# Editing an antibody against an MqsA family antitoxin

The surface this antibody covers is a set of beta strands, flanked by loops and one face of a helix, where oily side chains mix with charged ones. It belongs to a bacterial MqsA family antitoxin from a type II toxin-antitoxin system. All structures and outcomes here are computed predictions, not measurements, and real binding may differ.

Target sequence: MIMECVICKHGKTKPGFVTVTLERDNCIIILKQVPADVCENCGEYYLSELVTETVLTKAEDAVNKGSEVEIIRYVA

Starting antibody Fv: VH: QITLKESGPTLVKPTQTLTLTCTFSGFSLSTAVNQESWIRQPPGKALEWLASINFFDFTSYNPSLKSRLTVTKDTSKNQVVLTMTNMDPVDTATYYCARAANQRFAYWGQGTLVTVSS VL: DIQMTQSPSSLSTSVGDRVTITCRASQDIDDNVAWYQQKPGKAPKLLIYDADKLRSGVASRFSGSGSGTDFTFTISSLQPEDVATYFCQQYEIVRYTFGQGTKLEIK

Here is the predicted structure of the unmutated complex.
């Protein structure tokens, strides 16, 4: 989705990929190549509802493995 | 255009609990996915990251301080709150709230000096 | 835990000189490094991200380079307003850490 950035209010978003890093229960989850709309001016990123749900599902799965660090590609 | 402002006590006695509030203006926490963070800096010393909370309410904490820290978010008030228990004089520092965009801190509050002394 | 070791700890040089500051990460962090400028009594200001990308509105005399574990921050021609402390920050993992800082002064 292309929109005016709501944070910096000077750039437009364009499709791109980001790394989403999360931590839960001492499990560090690094999700690589997550599709996002990224502000060309300030780097703020925005996830769709579908991508958000997928990120949460992958994060929960990683935590349930009991690992201390999980590095995951979004499309893997 | 967006601003972050720290508020809370500037003087705290040892063993007391510190509560700091960061109020965001110019955007809504309900629409942003990135992280809101607390970072402190003792006088003349390095920055130390304390805690982060994101849109999903995932929290992360500096491991050396984790037992003393809680970060929460209230999107209806556009605020993030840090609680730090059992304060000690070594915790005297300027406390910043900051917003990470893609994990680097592009927006900072002006900071608030918290002094911990008897 | 990823440690960021920054050098030098302080530097005194002349207006117009080239300034070089380095950070070394305790493990490979790809290009996940940011550089900040902090003036006395002020919050840090983000200058460089992804090791070599200049934030919009930052003067072109500032630059960064490196990947893996060794990173360099450069001011091509020091100006009086560049007197500040400079920090690197890693963001390979969510438990963010900062270099101890380099205090830059003018002779």
């Amino acid at each position: 989705m292309i929109m005016e950035c709501v944070i910096c209010k000077h750039g437009k978003t364009k499709p791109g990929f980001v790394t989403v890093t999360l931590e839960r229960d001492n499990c560090i989850i690094i999700l690589k190549q997550v599709p996002a709309d990224v502000c060309e001016n300030c780097g703020e990123y925005y996830l769709s509802e579908l991508v958000t749900e997928t990120v949460l599902t992958k994060a929960e799965d990683a935590v349930n493995k009991g690992s201390e660090v999980e590095i995951i590609r979004y499309v893997a | 255009q967006i601003t972050l402002k720290e508020s809370g006590p500037t003087l705290v006695k040892p063993t007391q609990t510190l509560t700091l509030t960061c109020t965001f203006s110019g955007f809504s926490l309900s629409t942003a996915v990135n992280q809101e963070s607390w970072i402190r800096q003792p006088p003349g010393k390095a920055l130390e990251w304390l805690a982060s909370i994101n849109f999903f309410d995932f929290t992360s904490y500096n491991p050396s301080l984790k037992s003393r820290l809680t970060v929460t978010k209230d999107t209806s008030k556009n605020q993030v709150v840090l609680t730090m228990t059992n304060m000690d004089p070594v915790d005297t520092a300027t406390y910043y709230c900051a917003r990470a965009a893609n994990q680097r801190f592009a927006y900072w509050g002006q900071g608030t000096l918290v002094t911990v002394s008897s | 835990d990823i440690q960021m070791t920054q050098s030098p700890s302080s530097l005194s040089t002349s207006v117009g000189d080239r300034v070089t500051i380095t950070c070394r990460a305790s493990q490979d962090i790809d290009d996940n490094v940011a550089w900040y400028q902090q003036k006395p009594g002020k919050a840090p200001k983000l200058l460089i991200y992804d090791a070599d990308k200049l934030r919009s509105g930052v003067a072109s005399r500032f630059s960064g380079s490196g990947s893996g574990t060794d990173f360099t921050f450069t001011i091509s021609s020091l100006q009086p307003e560049d007197v500040a402390t400079y920090f690197c920050q890693q963001y390979e993992i969510v438990r963010y850490t900062f270099g101890q800082g380099t205090k830059l002064e003018i002779k």

H: and L: mark the antibody's heavy and light chains, and residues without a prefix belong to the target. Numbering is sequential along each chain, not by an antibody scheme. Each trial edits the current lead, which at first is the starting design.

## Trial 1: H:Phe58 to Val, L:Arg95 to Asn

Problem: What happens with a smaller side chain in CDR-H2 and a charge removed from CDR-L3?

Solution: Predicted affinity decreases sharply, so the starting design stays. H:Phe58 originally rests against Leu22, Arg24, Leu56 and Ala59, while L:Arg95 forms a salt bridge with Glu23 and lies against Ile28. The edited antibody cannot be placed reliably on the target. Lost hydrophobic bulk, lost charge pairing or both could be responsible.

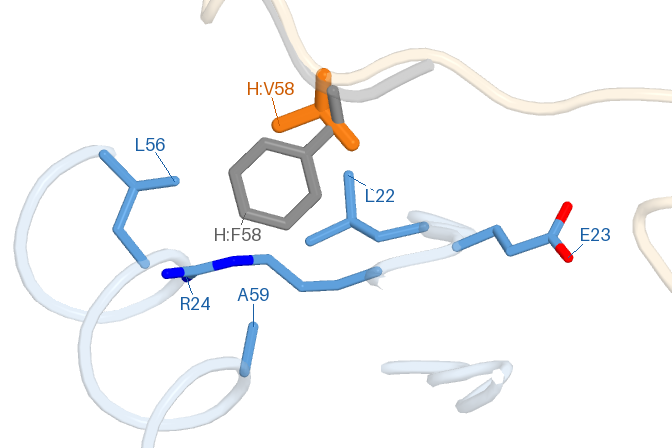
H:Phe58 to Val, with the old side chain gray, the new one orange, and target residues Leu22, Glu23, Arg24, Leu56 and Ala59 blue. These views use one predicted model apiece and draw its polar contacts as dashes; only those that persist from model to model count as bonds in the text.

## Trial 2: H:Ala32 to Gly, L:Glu92 to Phe

Problem: How does a glycine in CDR-H1 fare alongside an aromatic ring in CDR-L3?

Solution: The pair comes out ahead in the prediction and becomes the current lead. H:Ala32 grazes Ile7, whereas the glycine grazes Tyr45 and Tyr46. L:Phe92, like the glutamate before it, only brushes Thr21 and Ile30. A nonpolar ring may suit Ile30 better than an acid does, but such faint contacts cannot show which edit helps.

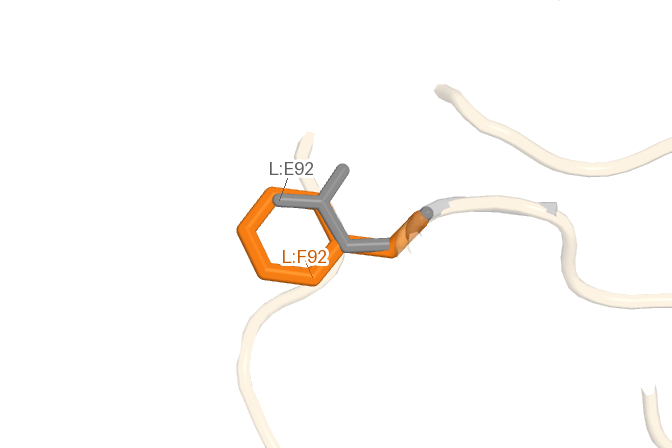
L:Glu92 to Phe, with no target residue near enough to draw.

## Trial 3: H:Ser60 to Val, H:Gln103 to Phe

Problem: What if polar residues in CDR-H2 and CDR-H3 turn hydrophobic?

Solution: The variant scores far below the current lead and is dropped. In the lead, H:Ser60 hydrogen-bonds to Glu23, and H:Gln103 to Thr21 and the Thr19 backbone. Neither new side chain can make such bonds, a plausible cause, though the prediction offers no dependable complex to inspect.

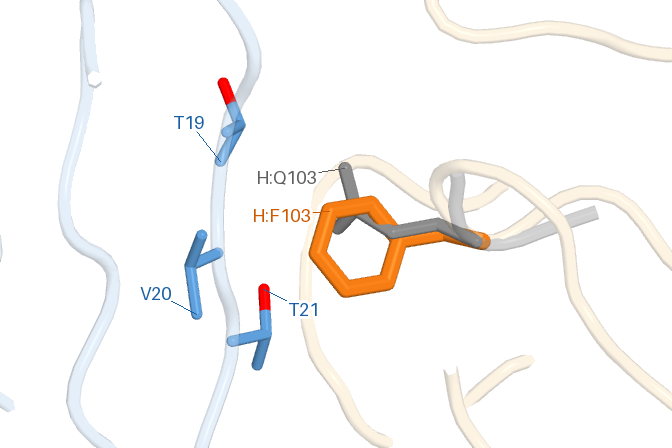
H:Gln103 to Phe beside target residues Thr19, Val20 and Thr21.

## Trial 4: H:Thr59 to Asn, H:Gln103 to Thr

Problem: What do polar-for-polar swaps do in the same loops?

Solution: Predicted affinity is about unchanged, and the current lead stays. Either residue at H:59 just skims Glu23. The shorter H:Thr103 gives up the glutamine's hydrogen bonds. Meanwhile H:Asn54 gains contact with Leu22, H:Phe55 meets Leu22 and Val55, and H:Phe56 leaves Val55. The lost bonds seem either dispensable or offset by this repacking.

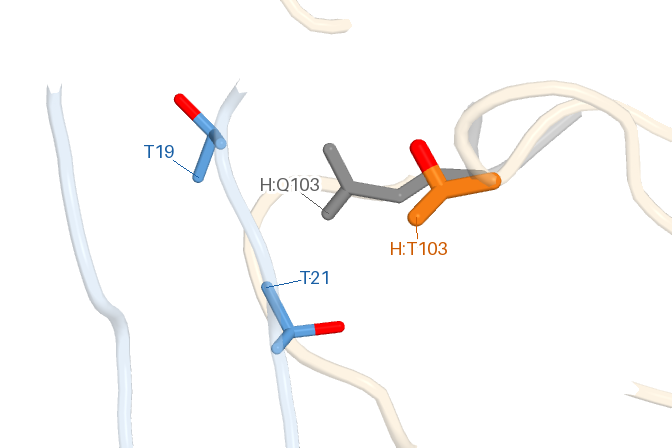
H:Gln103 to Thr beside target residues Thr19 and Thr21.

## Trial 5: H:Ser60 to Thr, H:Tyr107 to Phe

Problem: What follows from adding a methyl group in CDR-H2 and removing a hydroxyl in CDR-H3?

Solution: This design is predicted to bind worse and is set aside. H:Thr60 still touches Glu23 but loses the hydrogen bond, perhaps because its branch turns the hydroxyl away. H:Phe107 keeps the tyrosine's contact with Ile7 and adds Cys42 and Glu44, leaving the serine edit as the likelier cost.

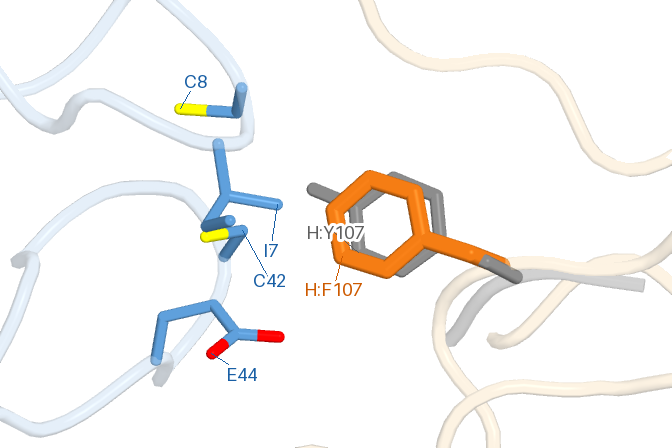
H:Tyr107 to Phe with target residues Ile7, Cys8, Cys42 and Glu44.

## Trial 6: H:Phe27 to Val, H:Val33 to Trp

Problem: How does CDR-H1 respond to losing a ring at one position and gaining one at another?

Solution: The variant scores about level with the current lead and is not kept. H:Val27 preserves the contact with Ile7. H:Trp33 reaches beyond Tyr45 and Leu47 to Tyr46, Thr52 and Val55, but the valine's backbone hydrogen bond to Tyr45 disappears, and H:Phe56 loses Val55. Gains and losses may cancel.

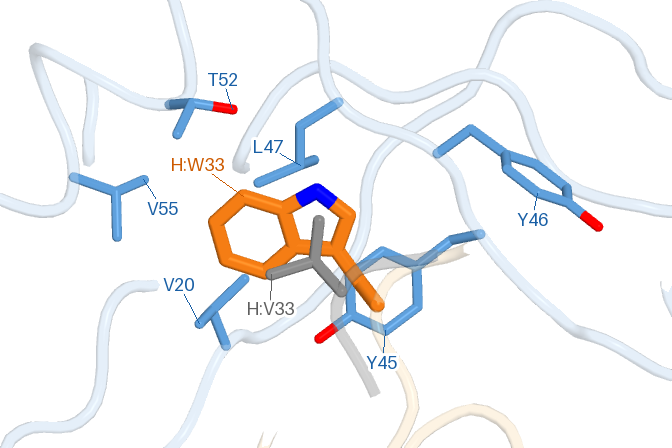
H:Val33 to Trp among target residues Val20, Tyr45, Tyr46, Leu47, Thr52 and Val55.

## Trial 7: H:Thr59 to Asn, L:Arg95 to Leu

Problem: What does an amide in CDR-H2 do when paired with a leucine in CDR-L3?

Solution: Predicted affinity is lower, so neither edit carries forward. H:Asn59 stays at the fringe of Glu23. L:Leu95 loses the arginine's salt bridge to Glu23 and its contact with Ile28, and the bond from H:Ser60 to Glu23 goes too. Since H:Asn59 is tolerated in trial 4, losing arginine is the probable cause.

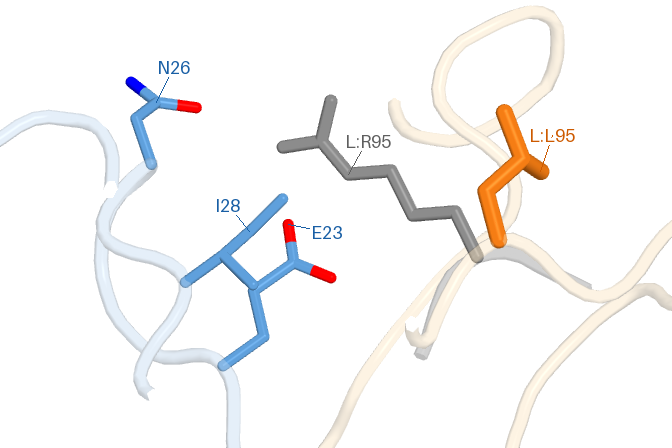
L:Arg95 to Leu near target residues Glu23, Asn26 and Ile28.

## Trial 8: H:Ser60 to Tyr, L:Asp30 to Arg

Problem: What comes of a larger hydroxyl-bearing residue in CDR-H2 and a charge reversal in CDR-L1?

Solution: The pair comes out far behind in the prediction and is discarded. No trustworthy binding arrangement emerges, so only the old contacts offer clues. Tyrosine may be too large for the spot where serine bonds to Glu23. L:Asp30 sits at the edge of Lys32, which could repel an arginine.

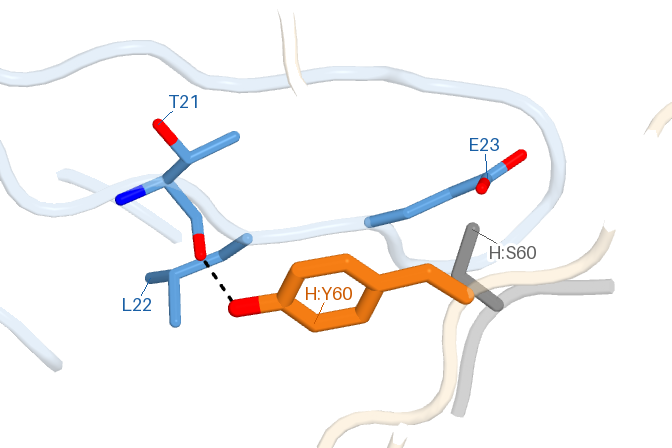
H:Ser60 to Tyr with target residues Thr21, Leu22 and Glu23.

## Trial 9: H:Ser60 to Asn, L:Arg55 to Thr

Problem: How does the design take an amide in CDR-H2 and a neutral residue in CDR-L2?

Solution: It scores below the current lead, which stays. H:Asn60 touches Glu23 without serine's hydrogen bond, and neither residue at L:55 engages the target consistently. H:Asn102 gains a bond to the Gly43 backbone, apparently too little to compensate. Serine's exact size and geometry seem to matter more than polarity alone.

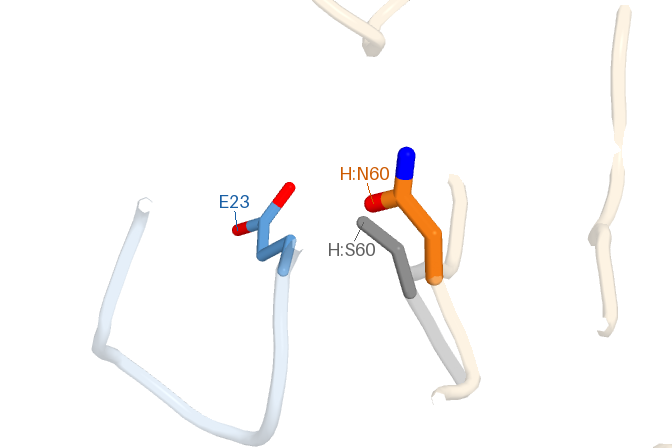
H:Ser60 to Asn beside target residue Glu23.

## Trial 10: H:Thr59 to Ser, L:Arg95 to Glu

Problem: What is the effect of trimming a CDR-H2 side chain and reversing a CDR-L3 charge?

Solution: Predicted affinity decreases, and the edits are dropped. H:Ser59, like threonine, hardly meets Glu23. L:Glu95 still lies against Ile28, but it puts a negative charge beside Glu23 where the salt bridge was, and H:Ser60 loses its bond there. Repulsion between the acids is a likely contributor.

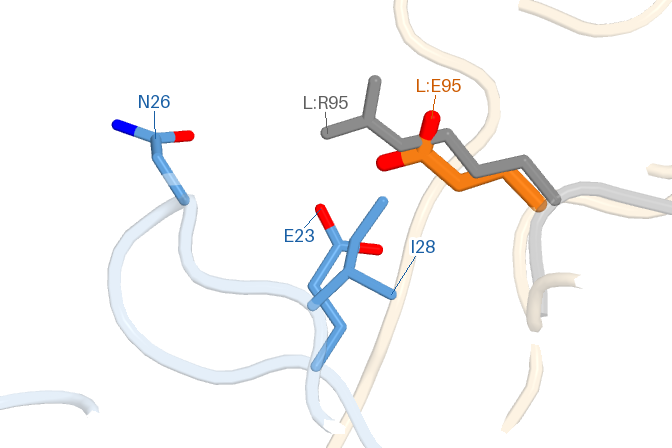
L:Arg95 to Glu near target residues Glu23, Asn26 and Ile28.

## Trial 11: L:Ser56 to Ala, L:Val94 to Glu

Problem: What happens when CDR-L2 loses a hydroxyl and CDR-L3 gains an acid?

Solution: The variant is predicted to bind much worse and is not kept. L:Ala56 lacks serine's hydrogen bond to Asn41. L:Val94 covers Thr21, Leu22 and Glu23, whereas glutamate retains only Thr21. H:Ser60 again loses its bond to Glu23, although H:Ala101 gains contact with Gly43. An acid may be unwelcome near Glu23, but either edit could carry the penalty.

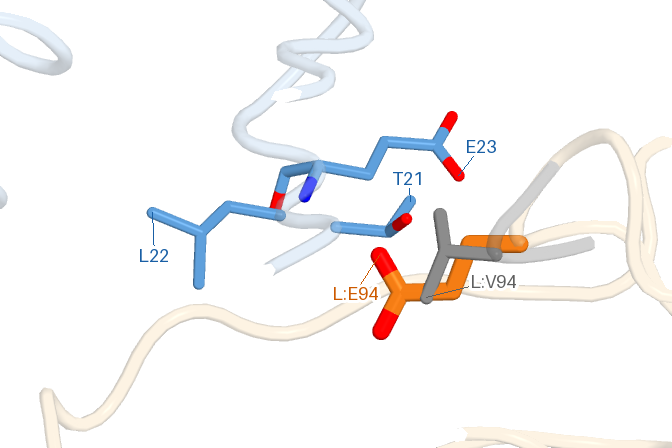
L:Val94 to Glu with target residues Thr21, Leu22 and Glu23.

## Trial 12: H:Thr31 to Val, H:Phe55 to Leu

Problem: How do aliphatic replacements in CDR-H1 and CDR-H2 fare?

Solution: The prediction is roughly a tie, leaving the current lead in place. Contact at H:31 shifts from Ile7 to Val6. H:Leu55 loses the ring's faint touch on Thr52, and H:Phe56 parts from Val55. These small rearrangements appear to have little net effect.

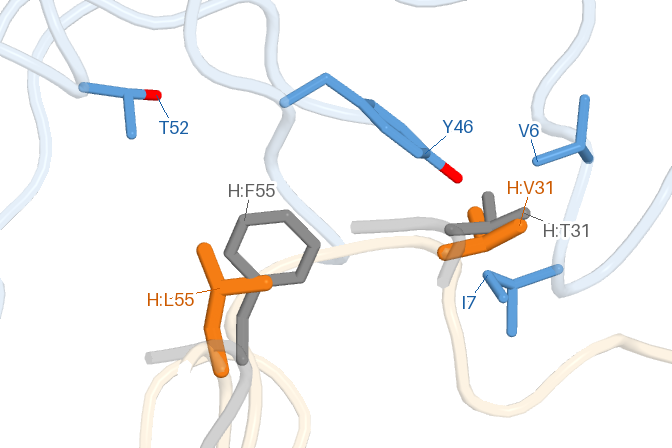
H:Thr31 to Val and H:Phe55 to Leu, with target residues Val6, Ile7, Tyr46 and Thr52.

## Trial 13: H:Val33 to Ala, L:Ile93 to Thr

Problem: What do smaller side chains do in CDR-H1 and CDR-L3?

Solution: Predicted affinity increases, making this the current lead. H:Ala33 keeps valine's contacts with Tyr45 and Leu47 and adds a backbone-to-backbone hydrogen bond with Tyr45. L:Thr93 rests on Ile28 as isoleucine does. The small alanine may let the main chains approach more closely, though the trial does not separate the edits.

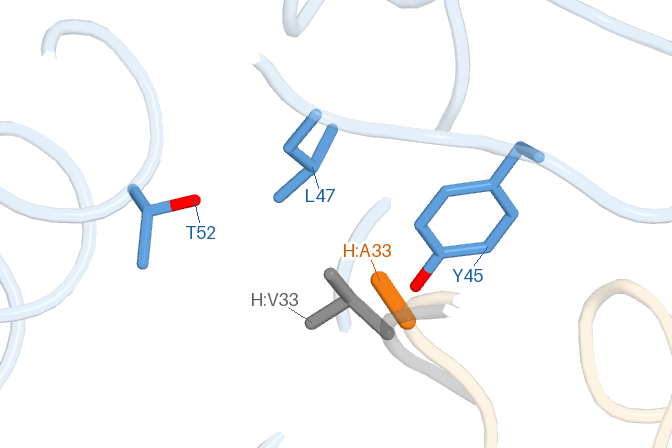
H:Val33 to Ala beside target residues Tyr45, Leu47 and Thr52.

## Trial 14: H:Ala101 to Pro, L:Arg55 to Gln

Problem: What changes with a proline in CDR-H3 and an amide in CDR-L2?

Solution: The design is predicted to bind about as well, and the current lead stays. H:Ala101 lightly brushes Cys42, Gly43 and Glu44, while proline settles against Glu44 and H:Asn102 gains a bond to the Gly43 backbone. L:55 still has no lasting contact. The added contacts bring no clear benefit.

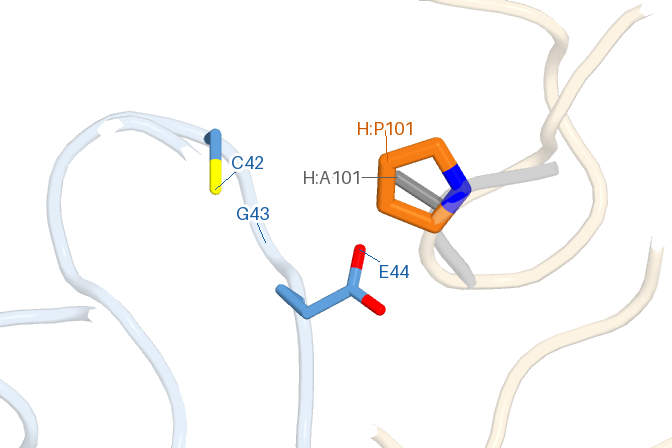
H:Ala101 to Pro with target residues Cys42, Gly43 and Glu44.

## Trial 15: H:Phe58 to Tyr, L:Arg95 to His

Problem: What results from an extra hydroxyl in CDR-H2 and a histidine in CDR-L3?

Solution: This pair comes out behind in the prediction and is set aside. H:Tyr58 keeps the ring's contacts with Leu22, Arg24 and Leu56 and adds a hydrogen bond to the target's Glu60. L:His95 still meets Ile28 but replaces the Glu23 salt bridge with a hydrogen bond, and L:Val94 loses Glu23. Mostly neutral histidine may be a poor substitute for arginine, although a cost from tyrosine cannot be excluded.

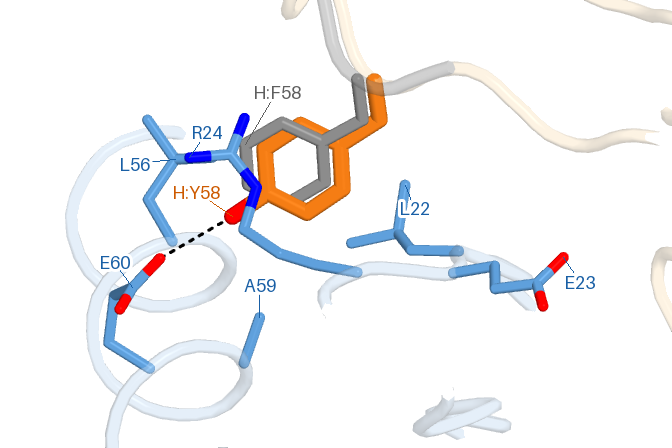
H:Phe58 to Tyr among target residues Leu22, Glu23, Arg24, Leu56, Ala59 and Glu60.

## Trial 16: H:Asn54 to Asp, H:Phe105 to Leu

Problem: How does an acid in CDR-H2 combine with a smaller hydrophobic residue in CDR-H3?

Solution: Predicted affinity is higher, and both edits join the current lead. H:54 only grazes Leu22 before and after, and H:105 has no consistent target contact in either form. Nearby, H:Gln103 now nestles against Thr19. The direct contacts do not explain the gain, which might come from altered loop shape.

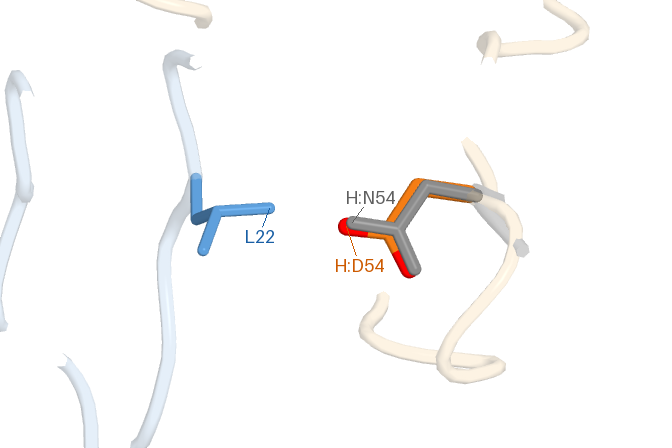
H:Asn54 to Asp beside target residue Leu22.

## The resulting design

The best design overall carries H:Ala32 to Gly, H:Val33 to Ala, H:Asn54 to Asp, H:Phe105 to Leu, L:Glu92 to Phe and L:Ile93 to Thr. It is predicted to bind far better than the start, with a confidently modelled interface.

Final sequence: VH: QITLKESGPTLVKPTQTLTLTCTFSGFSLSTGANQESWIRQPPGKALEWLASIDFFDFTSYNPSLKSRLTVTKDTSKNQVVLTMTNMDPVDTATYYCARAANQRLAYWGQGTLVTVSS VL: DIQMTQSPSSLSTSVGDRVTITCRASQDIDDNVAWYQQKPGKAPKLLIYDADKLRSGVASRFSGSGSGTDFTFTISSLQPEDVATYFCQQYFTVRYTFGQGTKLEIK

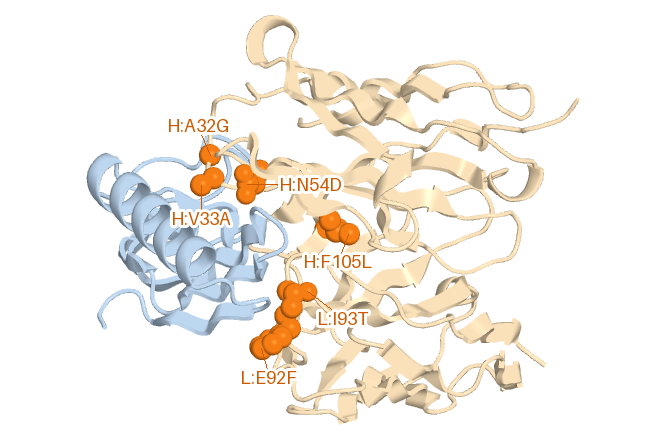
The whole final complex, with the target pale blue, the antibody pale orange and side chains that differ from the start as orange spheres.

## What this target wants from a binder

The predictions most consistently favor a precise arrangement around Glu23: positive L:Arg95 for the salt bridge, small H:Ser60 for the hydrogen bond, and nonpolar L:Val94 alongside. Every variant that replaces one of them falls behind, though always with a second edit present.

Hydrophobic contacts carry much of the remaining modelled interface. The rings of H:Phe56 and H:Phe58 cover Leu22 and the helix around Leu56, H:Phe55 meets Leu47, and L:Phe92 rests on Ile30. H:Ile2, H:Phe27 and H:Tyr107 surround Ile7. Against Tyr45, the favored design has little H:Ala33, while the tryptophan variant brings no gain.

Polar partners complete the site, with salt bridges from H:Arg99 to Glu44 and L:Asp30 to Lys32, and a hydrogen bond from L:Ser56 to Asn41.

The predictions argue against acids at L:94 or L:95, neutral residues at L:95 and larger side chains at H:60. They favor preserving the Glu23 network and adjusting the loops around it, since extra contacts alone do not reliably raise predicted affinity.